The target was the bacterial Activator of Hsp90 ATPase homologue 1/2-like C-terminal domain-containing protein.

Target sequence: MNAVAQVVAKAEMLIRRPIAEVFEAFVDPAITARFWFSRGDARLEAGKRLRWHWDMYGVSQEIEVKDLQTNRRILIEWPNGDSNPSQVEWLFEELPGAGTFVSIRNSGFVGTPEEVIPRVVDATEGFTLVLAGLKACLEHGIALNLVADRFPRGLDG

Starting minibinder sequence: ERPLKVKIRRVSDNRYEIKVDDAEVIAERTPRGWRVRMKYDGNSYMKFVDKNGKVKFSIGNLPWRIVKAVIEELMKAQ

This is the structural model for those sequences.
Amino acid sequence: MNAVAQVVAKAEMLIRRPIAEVFEAFVDPAITARFWFSRGDARLEAGKRLRWHWDMYGVSQEIEVKDLQTNRRILIEWPNGDSNPSQVEWLFEELPGAGTFVSIRNSGFVGTPEEVIPRVVDATEGFTLVLAGLKACLEHGIALNLVADRFPRGLDG
Amino acid sequence: ERPLKVKIRRVSDNRYEIKVDDAEVIAERTPRGWRVRMKYDGNSYMKFVDKNGKVKFSIGNLPWRIVKAVIEELMKAQ
């Protein structure tokens, strides 16, 4: 029997902006592309499949939106994950007077601990960079290019 | 349990084409490991794998069984 994955990747951050703005930044791909993927084909809509493109890495992924609760929750699945579904969940919580607390969790990693831990570390780092880029974008109007700069040409050879 | 069908071809000094069942893979040797791009079931993926076979960076998830088979071939090739 293969072990069921027990580890999730989690990234959390306060974004000092109103909850509707922060939520919309993940729903409208024209906004999301400022800090994460480079292009998205459509707004997130519950029950729909849509495609995200990371042109800086030459890749694209179809995702399925499983749940969308305005200003509260986004749940998606990556259709080609391991034998267990690979899921990413956003939770949004208003902190009055301070902004929006965003929690991102990525689950569905399957394998031995030795196989899973590096992938969980990578995903945690990735979503932390996404939240940092979001923060720069919404609070300061600055594009930091964190996703592209994580693995620039020349560093990997 | 079913054995994966694996084919590998060296295209140039630093580039390999690998096919693992339906997954099509281009792997490029780099000073710090391998840049790996994969196409599978209508999606494309990118991973960086270090010289010890550890995934250090990923865009996208695909069946780990396929990823393991690719990594095994790359470790033999270096």

All structures and outcomes here were computed predictions, and none was measured in an experiment.

The first design, K39R/Y45W/I59F/G60P, had lower predicted affinity than the starting binder, which remained the incumbent. Binder loop residue Ile59 had rested against target Trp54, Tyr57 and Val59. Phenylalanine kept the aromatic partners but lost the valine, and the binder shifted, suggesting a poor fit for the ring. Binder Trp45 reached target Asn80 as well as Gln61, while Arg39 and Pro60 made no lasting contact.

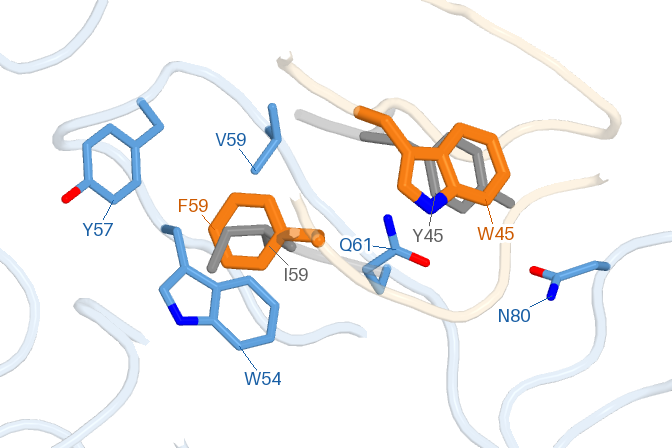
I59F and Y45W beside target Trp54, Tyr57, Val59, Gln61 and Asn80, with old side chains gray, new ones orange and target residues blue. Only one of the repeated predictions is pictured each time, with dashes for its possible hydrogen bonds; the text goes by what most predictions agree on, which may be fewer bonds.

With F48W/F57S, predicted affinity decreased. Binder Phe57 had lain against target Tyr57, Arg150 and Phe151, and serine retained only Phe151. On the nearby binder strand, Trp48 picked up target Tyr57 and Gly157 while leaving Asp156, which may not have made up for the missing ring.

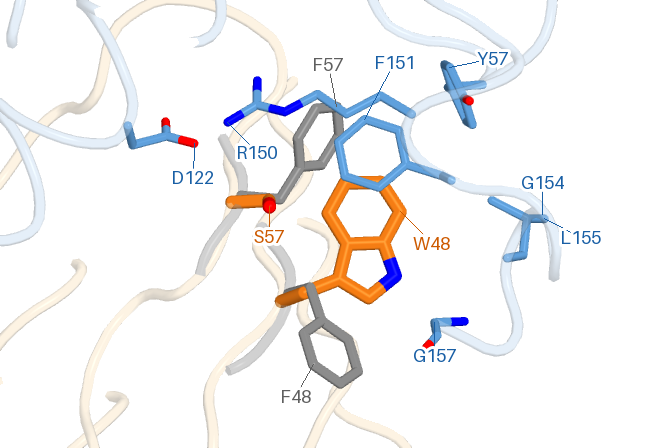
F48W and F57S near target Tyr57, Arg150, Phe151 and Gly157.

R35H/F57Y gave much lower predicted affinity. Binder Arg35 had formed a salt bridge with target Asp156, whereas histidine hydrogen-bonded to the backbone of target Gly154. Tyrosine at binder position 57 lost touch with target Tyr57, and the salt bridges to target Glu114 and Glu115 also disappeared. Lost charge pairing was a plausible cause.

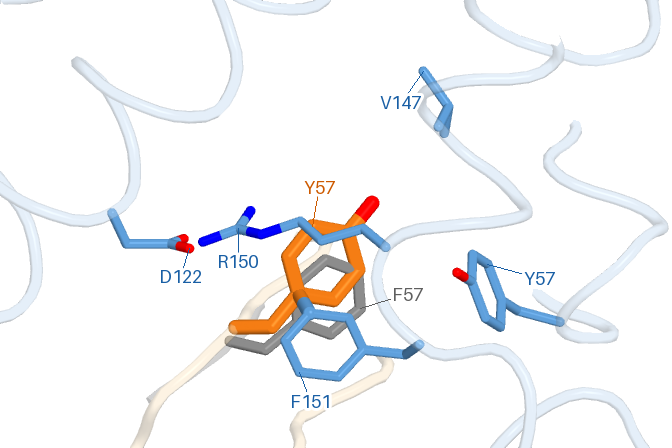
F57Y among target Tyr57, Asp122, Arg150 and Phe151.

Predicted affinity decreased sharply with G42S/N43W/K56D. Binder Gly42 and Asn43 had hydrogen-bonded to target Arg51, Asn43 also to the target's Glu62 backbone, and the binder's Lys56 backbone to target Arg150. The variant could not be placed reliably, so disruption of this polar network was only a guess.

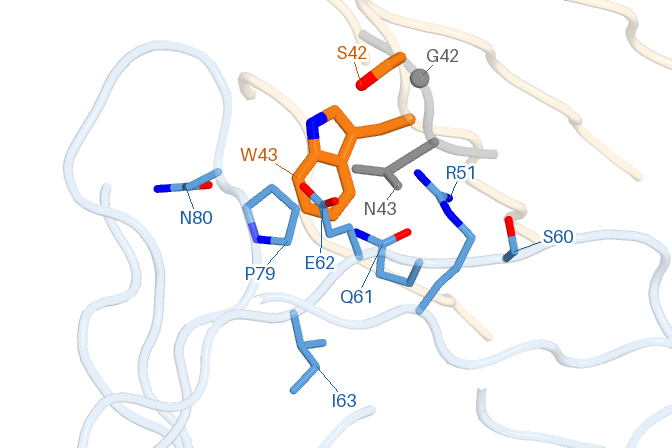
N43W and G42S with target Arg51, Gln61 and Glu62.

For N43Y/S44Y/N61Q, predicted affinity was far lower. Besides Asn43, this design replaced binder Ser44, whose backbone paired with target Ser60, and binder Asn61, which hydrogen-bonded to target Ser86. Bulky rings may have disturbed the meeting of the two strands, but no trustworthy arrangement emerged to show it.

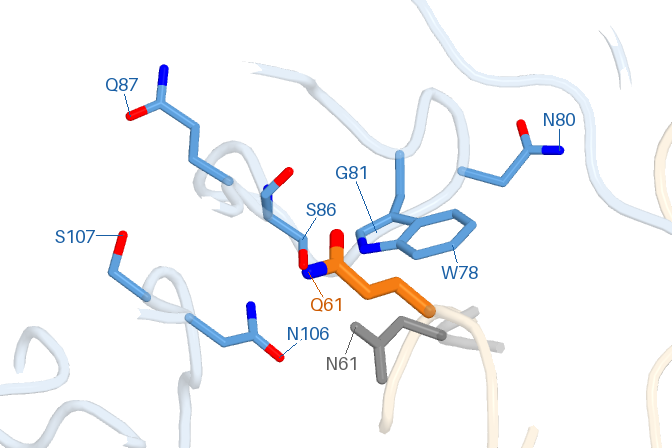
N61Q, overlaid on the earlier design's pose, near target Trp78, Asn80, Ser86 and Asn106.

K56N/I59Y lowered predicted affinity. Binder Tyr59 touched only Trp54 of the target's hydrophobic patch, and binder Phe57 came away from target Tyr57. Binder position 56 also lost its backbone hydrogen bond to target Arg150. As with phenylalanine, an aromatic ring appeared to suit position 59 poorly.

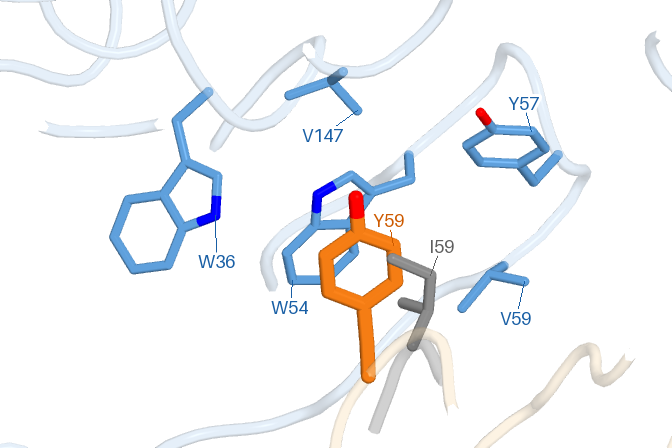
I59Y beside target Trp54, Tyr57 and Val59.

F48L/K56R/I59V increased predicted affinity and became the incumbent. The binder's new Val59 kept target Trp54, Tyr57 and Val59 as partners and added a backbone hydrogen bond to target Gln61, perhaps because a smaller branched side chain let the loop settle. Binder Leu48 held target Phe151 and exchanged Asp156 for Leu155, while Arg56 only grazed target Asp122 and Arg150. No single change could be credited.

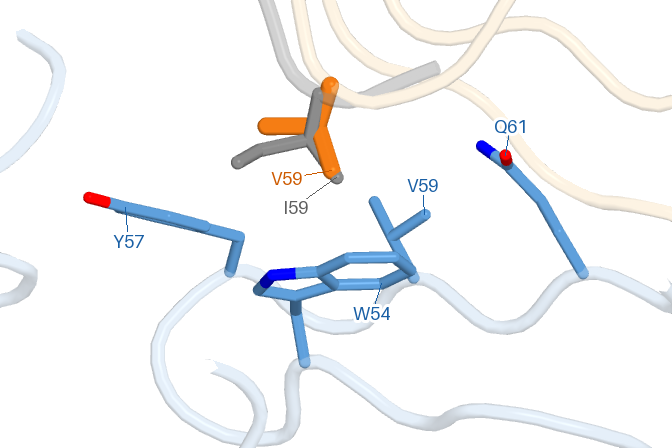
I59V with target Trp54, Tyr57, Val59 and Gln61.

Against that incumbent, D41E/K68E had much lower predicted affinity. Lys68, on the binder helix, had formed a salt bridge with target Glu115, and glutamate put like charges together, probably causing repulsion. Backbone hydrogen bonds from binder Ser58 and Val59 to the target were lost too. Binder position 41 made only glancing contact before and after.

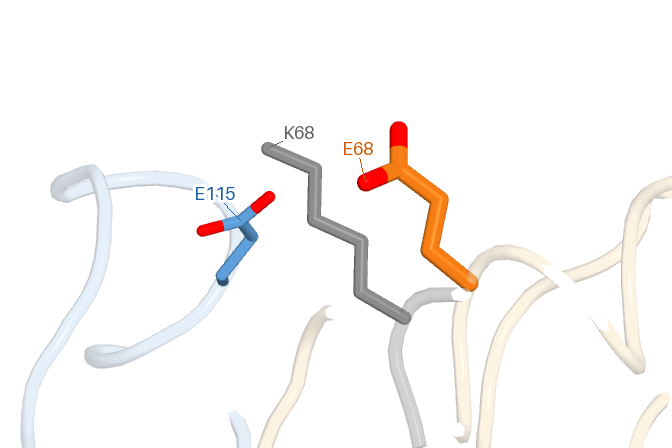
K68E next to target Glu115.

Predicted affinity was higher with T30Q/P31R, and both changes were carried forward. Binder Thr30 had leaned on target Asp156, and glutamine added a hydrogen bond to the target's Leu155 backbone. Binder Arg31 hydrogen-bonded to target Asp156 and Gly157, where proline had scarcely made contact, and neighboring Arg32 gained backbone pairing with target Leu155. Removing proline frees a backbone amide and adds flexibility, which may have helped this loop engage the target's tail.

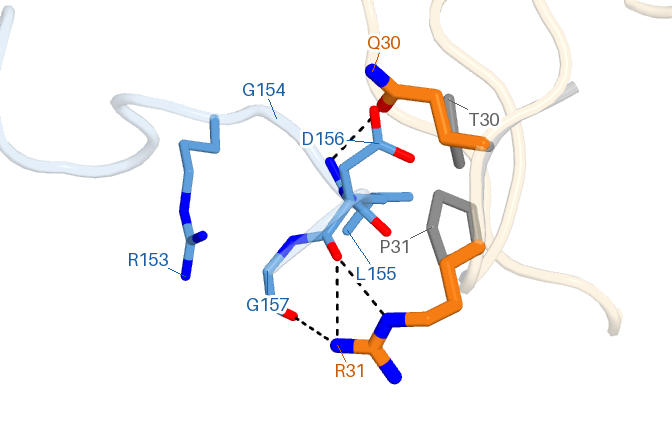
T30Q and P31R alongside target Leu155, Asp156 and Gly157.

V55L/A77V left predicted affinity essentially unchanged and was not kept. Binder Leu55 retained target Arg119 and reached Asp122, but losses elsewhere, including the binder Val59 bond to target Gln61, may have offset this. Binder helix position 77 had no stable target contact with either side chain.

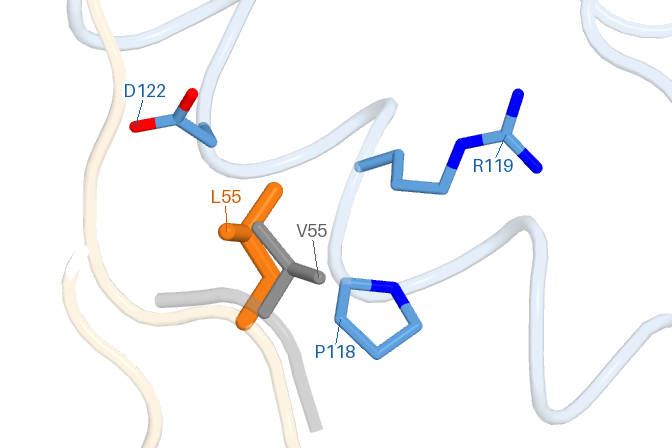
V55L near target Pro118, Arg119 and Asp122.

R35K/L48S/K68E brought a large decrease in predicted affinity. The salt bridge to target Glu115 vanished again, binder Ser48 lost leucine's contact with target Gly154, and Lys35 gave up arginine's faint touch on the target's tail. Binder Gln30 and Arg31 also lost hydrogen bonds there. Both K68E designs fared badly, implicating the charge reversal without isolating it.

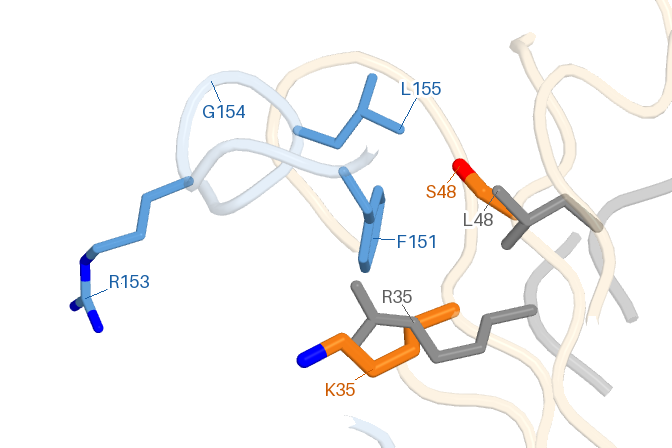
L48S and R35K with target Phe151, Arg153, Gly154 and Leu155.

With K5R/Y45Q/V55L/G60A, predicted affinity was lower. Binder Tyr45 had lain against target Gln61, but glutamine merely brushed target Val59. Binder Ala60 now met target Gln61, Leu55 again reached target Asp122, and position 5 stayed out of contact. The loss of hydrogen bonds from binder Ser44, and of the Lys54 salt bridge to target Glu114, may have outweighed these gains.

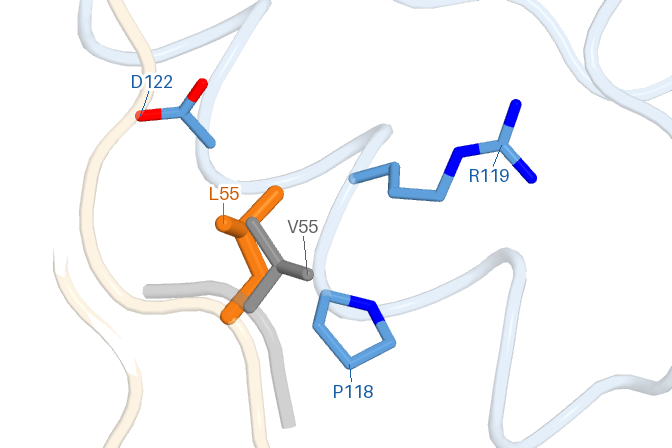
V55L beside target Pro118, Arg119 and Asp122.

R32A/R37P/D50S decreased predicted affinity greatly. Binder Arg32 had hydrogen-bonded to target Leu155 and Gly157, Arg37 had bonded to the backbone of target Tyr57, and Asp50 had skimmed target Leu155. None of the replacements held a contact, and binder Gln30 and Arg31 lost part of their grip. Proline may also have distorted the binder strand containing it.

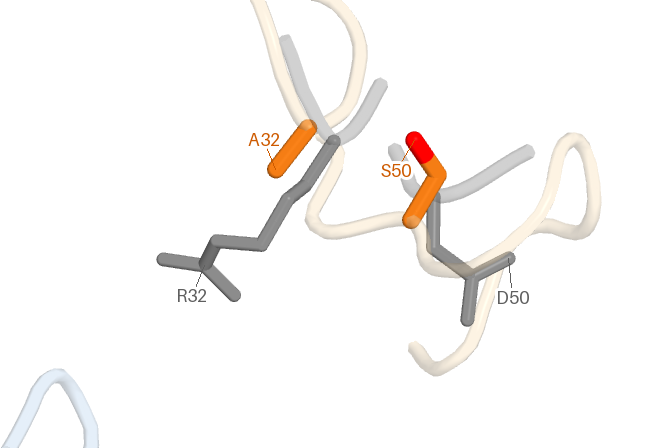
R32A and D50S, with the old binder overlaid on the new pose and no target residue near enough to draw.

D41A/Y45Q/K47F/G60A had higher predicted affinity and took over as incumbent. Binder Ala41 gained contact with target Asn80, Gln45 hydrogen-bonded to target Gln61, and Ala60 sat against target Gln61 and Trp78, which glycine had hardly reached. Binder Asn61 gained hydrogen bonds to target Trp78 and Asn106, although Ser44 lost some of its own and position 47 remained without a partner. Since Y45Q/G60A had also appeared in a losing design, any benefit from that pair seemed to depend on the accompanying changes.

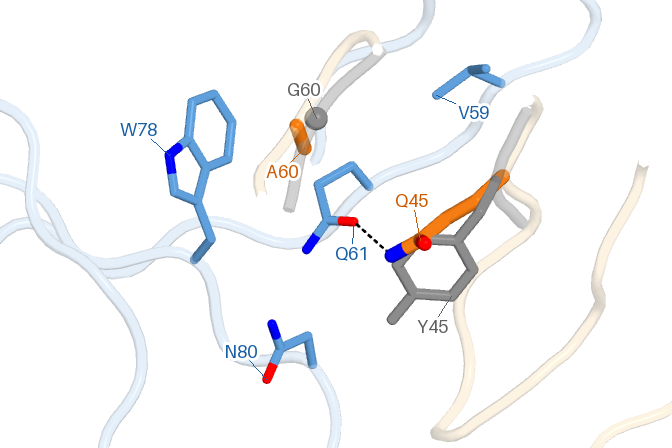
Y45Q and G60A among target Val59, Gln61, Trp78 and Asn80.

Predicted affinity decreased with R32F/A41H/S58I. Binder Ile58 reached target Trp54, Tyr57 and Phe151, but without serine's backbone bond to Asp122, and binder His41 met target Gly81 instead of Asn80. Binder Phe32 lay against target Arg153, abandoning arginine's bonds to Leu155 and Gly157, and binder Gln30 also let go of Leu155 and Asp156. Added hydrophobic contact apparently did not repay these losses.

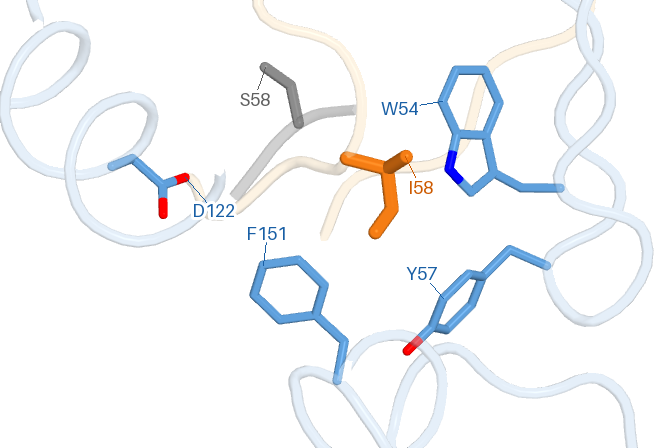
S58I with target Trp54, Tyr57, Asp122 and Phe151.

R31A/M46V/V49R/N61W made predicted affinity far lower. Binder Asn61 had hydrogen-bonded to target Trp78, Ser86 and Asn106, a network that bulky tryptophan was unlikely to reproduce. Binder Arg31 had held the target's tail, Met46 had touched target Tyr57, and Val49 had been peripheral. The new complex was too uncertain to show which change mattered.

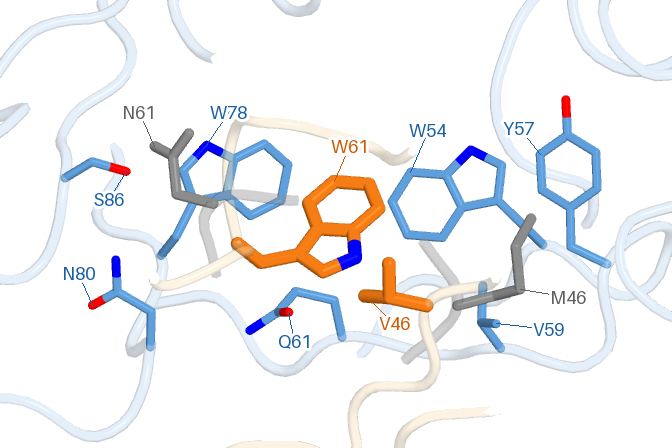
N61W and M46V near target Tyr57, Trp78, Asn80 and Ser86.

For Q45F/R56K/A60G, predicted affinity stayed about level, and the incumbent stood. Binder Phe45 traded a hydrogen bond for packing against target Gln61, Lys56 met target Leu155, and Gly60 loosened contact with target Gln61 and Trp78. Binder Ser44 regained hydrogen bonds as Arg32 lost its own, possibly an even exchange.

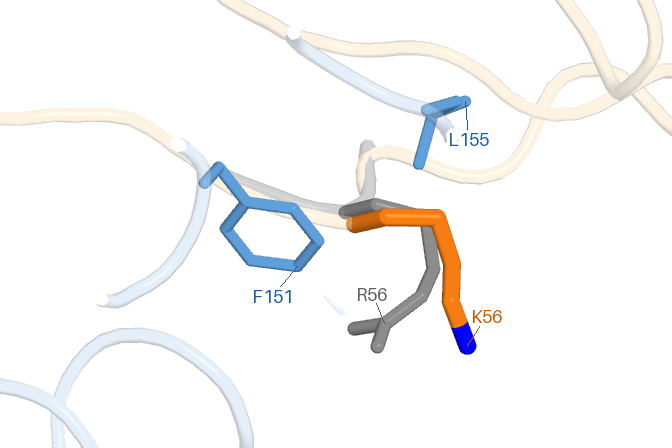
R56K beside target Phe151 and Leu155.

The best design overall was therefore the fourteenth, which carried T30Q/P31R/D41A/Y45Q/K47F/F48L/K56R/I59V/G60A and had much higher predicted affinity than the start, with a confidently modelled interface.

Final sequence: ERPLKVKIRRVSDNRYEIKVDDAEVIAERQRRGWRVRMKYAGNSQMFLVDKNGKVRFSVANLPWRIVKAVIEELMKAQ

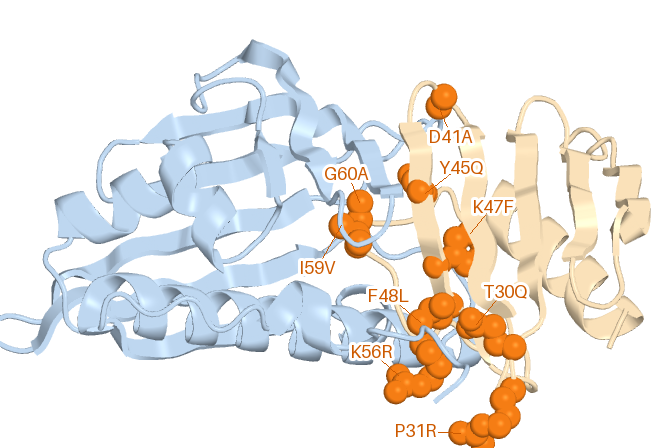
The whole final complex, with the target pale blue, the binder pale orange and side chains that differ from the start as orange spheres.

Because changes always came in groups, the preferences at single positions were inferences. Against the target's hydrophobic surface of Trp54, Tyr57, Val59 and Phe151, the predictions favored a small branched residue at binder position 59, supported by Phe57, Met46 and Leu48. At the target's Leu155 to Gly157 tail, they favored a loop rich in hydrogen-bond donors, here binder Gln30, Arg31 and Arg32.

They also favored keeping compact polar residues: binder Asn43 at target Arg51, Ser44 paired with target Ser60, and Asn61 among target Trp78, Ser86 and Asn106. Binder Lys54 and Lys68 complemented target Glu114 and Glu115, with binder Trp64 resting on target Val110, Glu115 and Arg119. Binder positions 45, 55, 56 and 60 tolerated some variation. The changes to avoid, on these predictions, were aromatic rings at binder position 59, larger residues at 43, 44 or 61, a negative charge at 68, and replacement of Phe57 or Arg32.